The binder covers a patch of an N-acetyltransferase domain-containing protein where β-strands meet several loops, one of them rich in phenylalanine. All structures and binding effects described here are computed, and none has been measured.

Target sequence: MYSLTEISARSSELVPLIAALDAYQNALYPPASQHSVALHALAEDRLRCILVRDENGRAMGCGAVVFDDKQAGEIKRVYLDPDCRGQRLGEKVVAALETLARDADCTLLRLETGIHQPAAIQLYQRCGYGFCAPFFPYQADPLSVFMMKALS

Starting design, a 92-residue helical minibinder: NNKEEEKMKEIIEEALKLVRSVDKPTNKQYIRILVLLSKLLNMAMKMAMEGSEKAARRVDILMKAGSTLIGPKEFNADVKRMVIEYLEALLQ

Folding the sequences together gives this model.
């Protein structure tokens, strides 16, 4: 029914998905608690992206992972259009990102999300992530939640 | 609650033993330390939500320990000392 494929972080198909995610997050958090970084501002050679398409080829969701020099990665920009939720697609996106991370010899994945996104927190918990302290360059924020998973 | 506290102490002591035993941890050792801190943090956050003031203080300590360990500094003697001090404070 839905397909997950790796795409360039520069793909125009990501633009409306990122805009929808930004609009959602802007409604939930004040500017001081918004920790989004534009994907185009990240080094392309350290960034991998997944796109979710429906049967008609329509872009319905995405996710990204960014790698550092220490065999760690950060999951960013996970989004699913409301019309495609409920088929474990969030878990499939996270699993696809974890596959990309293992292929890159990554041993640790981390993420930041917000306390007003309990569905996101629950998704990551179902995927085996646990809470952790803020990781560089994040600082503590009462509206932010940080989570991690060891990939070994 | 006594069983939860005993379980927390066992994990704290495991983390202390591991951190004390290394000067330059392997990636596997480093990740193990992070996993133990994450387990403690998840347990302390649950207990703090249930009203434990001791667990609320432990959340603060664990956040500092984690941030020290995963900050921009390499694991060196200063980082090791600070993380040990935070872990020891959890036992008080």
């Amino acid at each position: 029914m839905y397909s997950l494929t790796e795409i360039s972080a520069r793909s125009s198909e990501l633009v409306p998905l990122i805009a929808a995610l930004d609009a959602y997050q802007n409604a939930l958090y004040p500017p001081a608690s918004q920790h989004s970084v534009a994907l185009h501002a990240l080094a392309e050679d350290r960034l991998r992206c997944i796109l979710v398409r429906d049967e008609n080829g329509r872009a319905m969701g995405c996710g990204a992972v960014v790698f550092d020099d220490k065999q760690a990665g950060e999951i960013k920009r996970v989004y699913l259009d409301p019309d495609c939720r409920g088929q474990r697609l969030g878990e499939k996106v996270v699993a696809a990102l974890e596959t990309l991370a293992r292929d890159a010899d990554c041993t640790l994945l981390r993420l930041e999300t917000g306390i007003h996104q309990p569905a996101a927190i629950q998704l990551y918990q179902r995927c085996g992530y646990g809470f952790c302290a803020p990781f560089f360059p994040y600082q503590a924020d009462p509206l932010s939640v940080f989570m991690m998973k060891a990939l070994s | 609650n006594n069983k939860e506290e005993e379980k927390m102490k066992e994990i704290i002591e495991e983390a202390l033993k591991l951190v004390r035993s290394v000067d330059k941890p392997t990636n596997k050792q480093y990740i193990r330390i992070l996993v133990l801190l994450s387990k403690l943090l998840n347990m302390a956050m649950k207990m703090a939500m249930e009203g434990s003031e001791k667990a609320a203080r432990r959340v603060d300590i664990l956040m500092k320990a984690g941030s020290t360990l995963i900050g921009p500094k390499e694991f060196n003697a200063d980082v090791k000392r600070m993380v040990i001090e935070y872990l020891e404070a959890l036992l008080q």

In the binder's second helix, Asn27 and Ile31 meet target Thr107, Leu34 lies against target Met148, and Ser38, Leu41, Asn42 and Met45 gather around target Phe131. The third helix and the loop after it follow the target from Ala133 to Phe136. This design is the first running best.

## Mutant 1: position 42

Changing binder Asn42 to Tyr is predicted to diminish binding sharply. The asparagine rests against target Phe131 and hydrogen-bonds to its backbone, whereas the mutant cannot be placed reliably on the target. A bulky ring probably cannot reproduce this close polar contact.

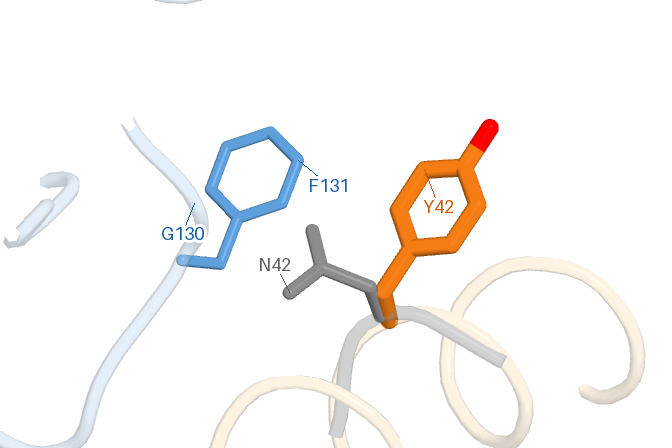
Binder Asn42 (gray) to Tyr (orange), with target Gly130 and Phe131 in blue. Here and below, any dashes link polar atoms that lie close in one sampled model; some don't hold up in repeat predictions, and the text doesn't count them.

## Mutant 2: position 34

With Leu34 to Glu, the binder is predicted to bind far better. Leucine offers a nonpolar contact with target Met148, while glutamate forms a salt bridge with target Arg110, and this charge pairing is the likely source of the gain. Elsewhere, binder Asn27 trades its hydrogen bond to target Thr107 for contact with target Lys70, and binder Ile70 shifts from target Phe135 to Phe136. The mutant becomes the running best.

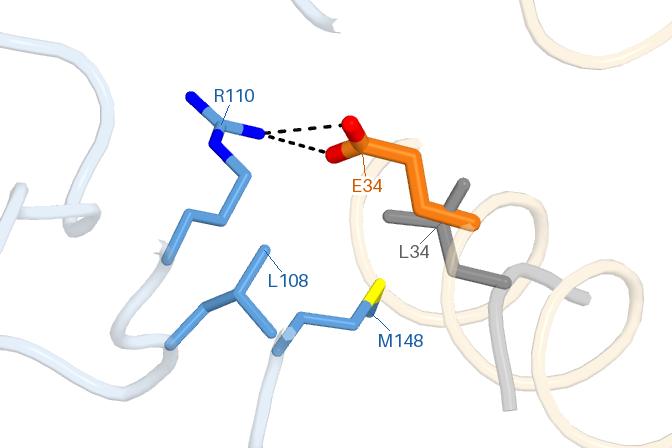
Binder Leu34 to Glu beside target Leu108, Arg110 and Met148.

## Mutant 3: positions 31, 45 and 70

Ile31 to Ser, Met45 to Tyr and Ile70 to Lys together rank far lower and are dropped. In the running best, binder Ile31 touches target Gln71 and Leu108, while binder Met45 and Ile70 meet target Phe131 and Phe136, respectively. The mutant has no dependable bound arrangement. Disturbed nonpolar packing is a plausible cause, but no single change can be blamed.

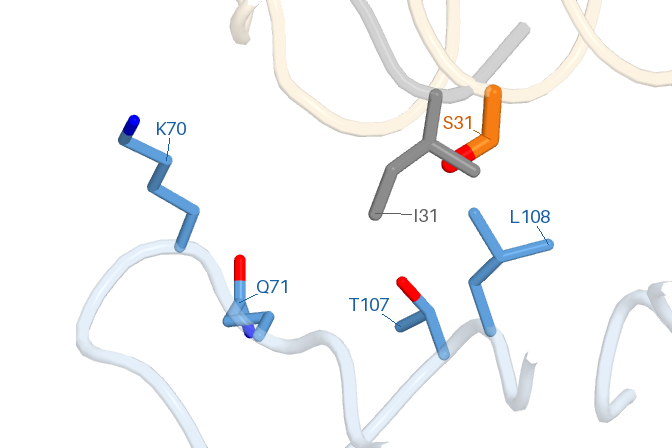
Binder Ile31 to Ser near target Lys70, Gln71, Thr107 and Leu108.

## Mutant 4: position 66

Gly66 to Met, in the binder's third helix, is disfavored by the calculation. Glycine only grazes target Ala133 and Pro134, and methionine reaches target Cys132. However, binder Ser38 loses its hydrogen bond to target Phe131, and binder Leu41 and Asn42 lose their packing there. The added bulk may lever the second helix away from that loop, and glycine stays.

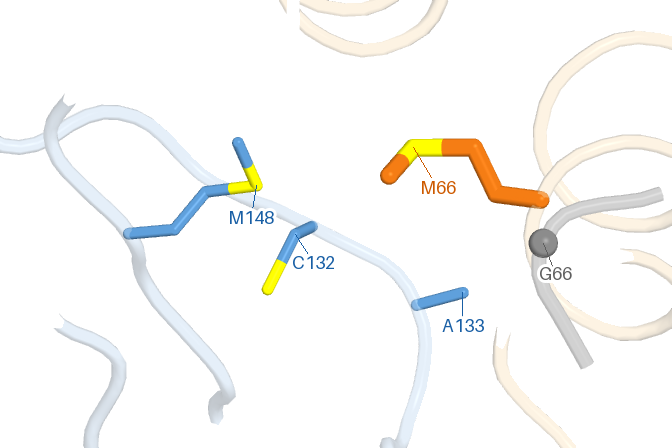
Binder Gly66 to Met with target Cys132, Ala133 and Met148.

## Mutant 5: positions 27, 34 and 45

A binder carrying Asn27 to Gln, Glu34 to Gln and Met45 to Lys comes out far behind in the prediction. The original residues contact target Lys70, Arg110 and Phe131, respectively, and the mutant's placement is too uncertain to assign new contacts. Neutral glutamine cannot keep the salt bridge, which may explain much of the loss, though the other changes could contribute. None is kept.

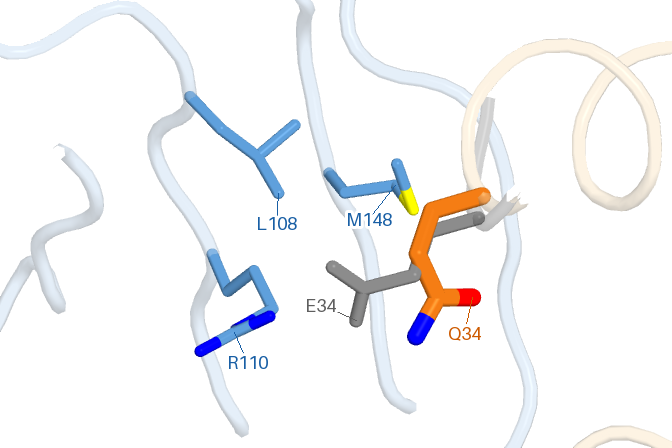
Binder Glu34 to Gln, laid onto the earlier design's pose, with target Leu108, Arg110 and Met148.

## Mutant 6: position 35

Trimming binder Val35 to Ala is predicted to diminish binding greatly, so valine remains. From the second helix, valine lightly brushes Leu108, Met148 and Ala150 on the target's strands, and alanine no longer reaches Leu108. Contacts also shift at binder positions 27, 70 and 72. Valine may fill useful space, but these modest differences do not explain so large an effect.

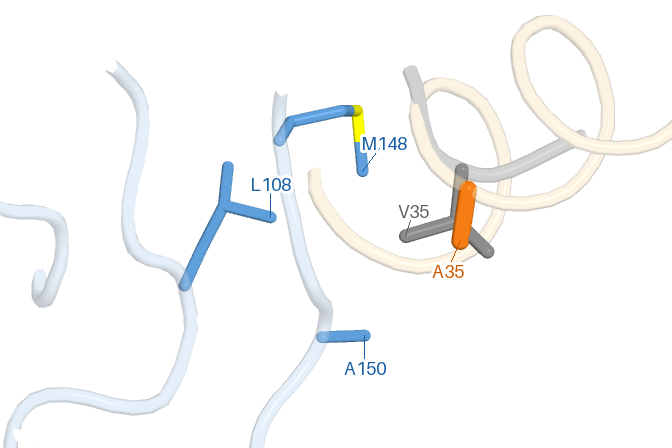
Binder Val35 to Ala facing target Leu108, Met148 and Ala150.

## Mutant 7: position 42

The Asn42 to Leu mutant is predicted to bind far worse than the running best. There, binder Asn42 sits against target Gly130 and Phe131 and hydrogen-bonds to the latter's backbone. Leucine is similar in size but has no amide, and it yields no trustworthy complex, suggesting that the hydrogen bond matters.

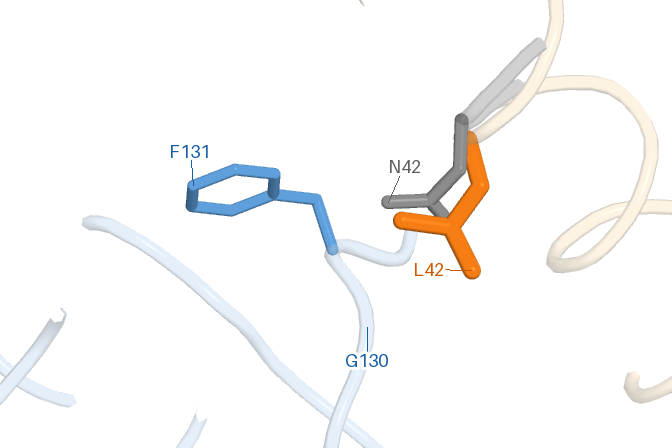
Binder Asn42 to Leu next to target Gly130 and Phe131.

## Mutant 8: position 42

Asn42 to Tyr, now in a binder carrying Glu34, ranks far lower. The asparagine's contacts with target Gly130 and Phe131 give way to an ill-defined binding mode. The salt bridge available to binder Glu34 apparently cannot compensate, and the running best is unchanged.

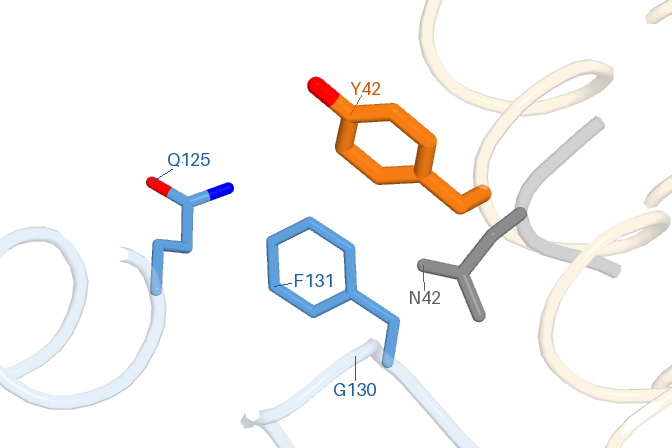
Binder Asn42 to Tyr with target Gln125, Gly130 and Phe131.

## Mutant 9: positions 35, 42 and 67

The combination of Val35 to Met, Asn42 to Ile and Ser67 to Ile is strongly disfavored by the calculation and is discarded. Beforehand, binder Val35 skims the target's strands and binder Ser67 skims target Ala133 and Pro134; afterwards, no convincing complex emerges. Losing the hydrogen bond to target Phe131 fits the other results at position 42, although crowding at 35 or 67 is also possible.

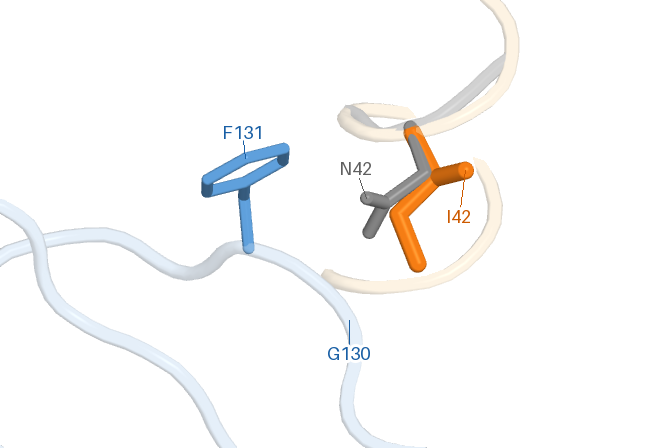
Binder Asn42 to Ile, laid onto the earlier design's pose, with target Gly130 and Phe131.

## Mutant 10: position 27

Binder Asn27 to Leu comes out behind in the prediction. The side chain's contact moves from target Lys70 to Gln71. Binder Glu74 gains a salt bridge with target Lys70, but binder Ile31, Ile70 and Pro72 lose packing contacts. A polar residue may suit this polar target loop better, and asparagine is retained.

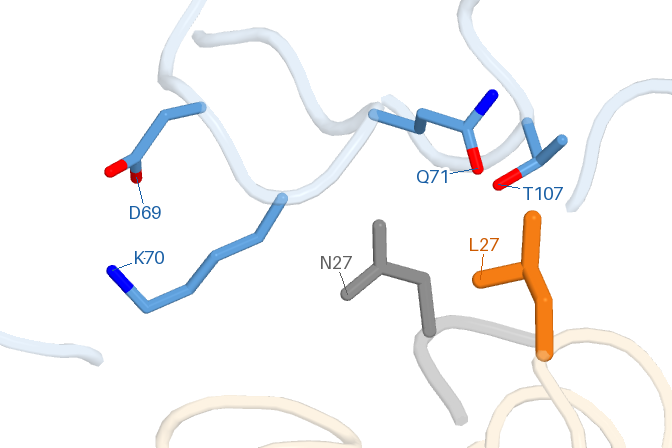
Binder Asn27 to Leu beside target Asp69, Lys70, Gln71 and Thr107.

## Mutant 11: position 70

Ile70 to Ala, near the end of the binder's third helix, is predicted to boost binding. Isoleucine leans on target Phe136, whereas alanine lies against target Phe135 and makes a backbone-to-backbone hydrogen bond with target Phe136. The smaller side chain probably lets the main chains approach. Binder Asn27 also gains a hydrogen bond to target Gln71, and binder Glu74 a salt bridge with target Lys70. Ala70 joins Glu34 in the running best.

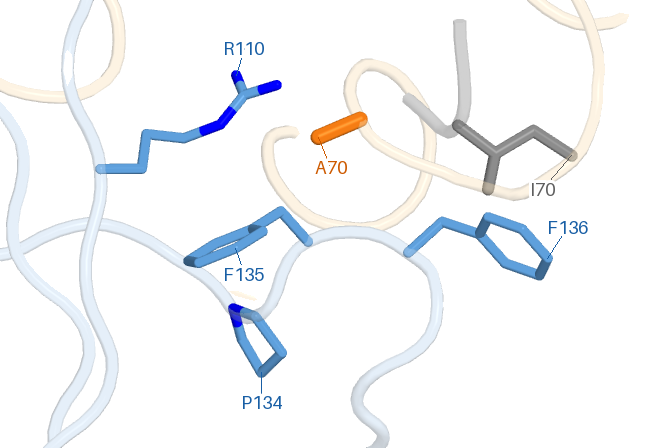
Binder Ile70 to Ala with target Arg110, Pro134, Phe135 and Phe136.

## Mutant 12: positions 34, 70 and 82

With Glu34 to Leu, Ala70 to Pro and Met82 to Glu, the binder is predicted to bind worse. Leucine exchanges the salt bridge to target Arg110 for contact with target Met148. Proline gives up target Phe135 and Phe136, and its backbone hydrogen-bonds to target Lys70 instead. Position 82, in the fourth helix, makes no lasting target contact in either form. The losses at either 34 or 70 could be responsible, and the running best stands.

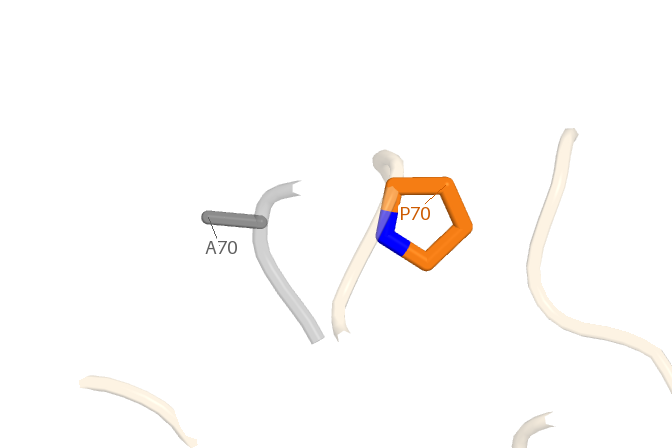
Binder Ala70 to Pro, with the old binder laid onto the new pose and no target residue near enough to draw.

## Mutant 13: position 4

Binder Glu4 to Asp leaves predicted binding about the same and is not adopted. Neither side chain engages the target consistently from the first helix, and the charge is conserved, which probably explains the indifference.

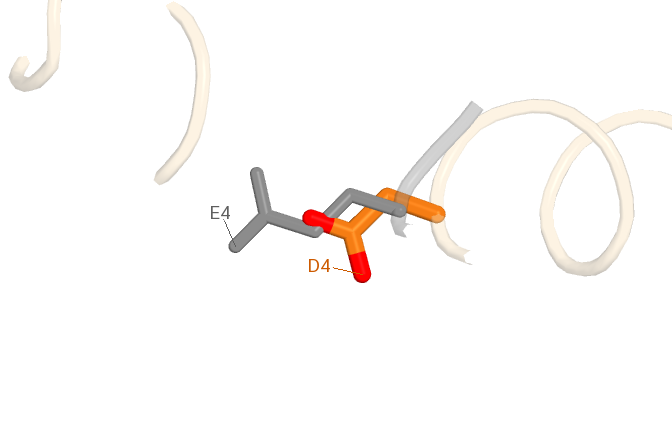
Binder Glu4 to Asp, with no target residue close enough to show.

## Mutant 14: positions 67, 69 and 72

Together, Ser67 to Ala, Leu69 to His and Pro72 to Ser are favored by the calculation, and all enter the running best. Binder position 67 still only grazes target Ala133 and Pro134, position 69 stays off the interface, and serine touches target Phe136 more lightly than proline does. Among the shifts elsewhere, binder Ile31 gains contact with target Gln71, binder Val35 settles against target Met148, and the backbone of binder Lys73 hydrogen-bonds to target Lys70, which loses its salt bridge. The benefit may come from this reseating and cannot be assigned to one change.

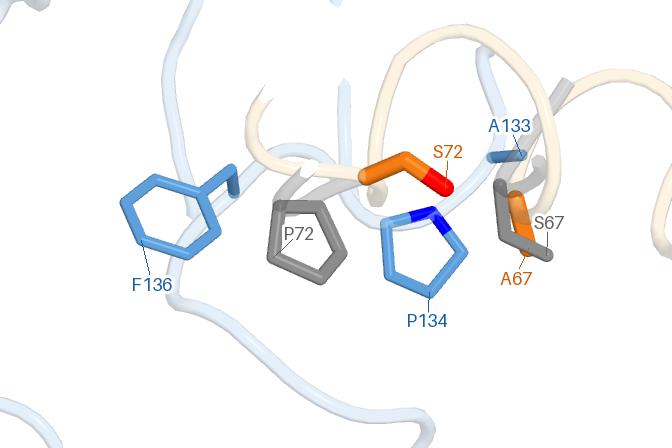
Binder Ser67 to Ala and Pro72 to Ser along target Ala133, Pro134 and Phe136.

## Mutant 15: position 63

Met63 to Trp, in the binder's third helix, ranks about level with the running best and is not carried forward. Methionine touches target Ala133, and tryptophan extends to target Pro134 and Ala140 as well. The broader contact brings no clear predicted gain, for reasons the contacts do not reveal.

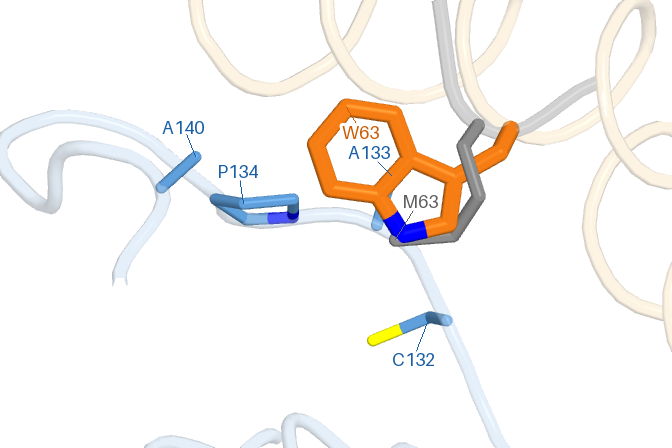
Binder Met63 to Trp near target Cys132, Ala133, Pro134 and Ala140.

## What the predictions favor

The best design overall is mutant 14, which carries Leu34 to Glu, Ser67 to Ala, Leu69 to His, Ile70 to Ala and Pro72 to Ser. It is predicted to bind far better than the starting design, with a confidently modelled interface.

Final sequence: NNKEEEKMKEIIEEALKLVRSVDKPTNKQYIRIEVLLSKLLNMAMKMAMEGSEKAARRVDILMKAGATHAGSKEFNADVKRMVIEYLEALLQ

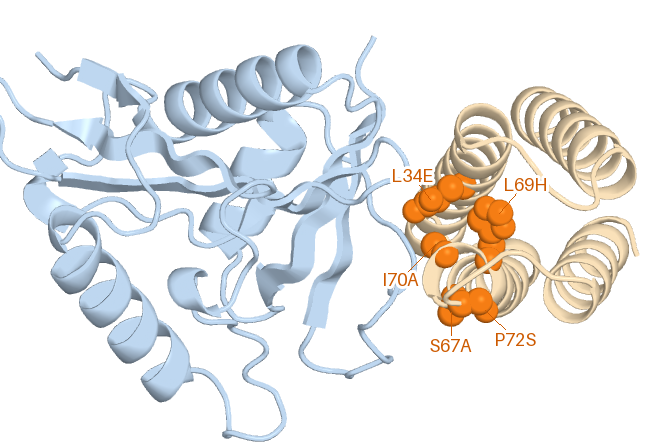
The whole final complex, with the target pale blue, the binder pale orange and side chains that differ from the start as orange spheres.

The predictions favor a second helix with glutamate at 34 to pair with target Arg110, and asparagine at 42 to join binder Ser38 in hydrogen-bonding to the backbone of target Phe131. Nonpolar packing surrounds these anchors, with binder Ile31 and Val35 over the target's strands and binder Leu41, Met45 and Met63 along its phenylalanine-rich loop. At the edges, asparagine is preferred to leucine at binder position 27, and alanine at binder position 70 appears to allow backbone pairing with target Phe136.

The calculation disfavors hydrophobic or aromatic replacements at binder position 42, loss of the negative charge at 34, shrinking 35 to alanine and enlarging 66 to methionine. On this surface, well-placed polar bonds and a close fit appear to count for more than added bulk.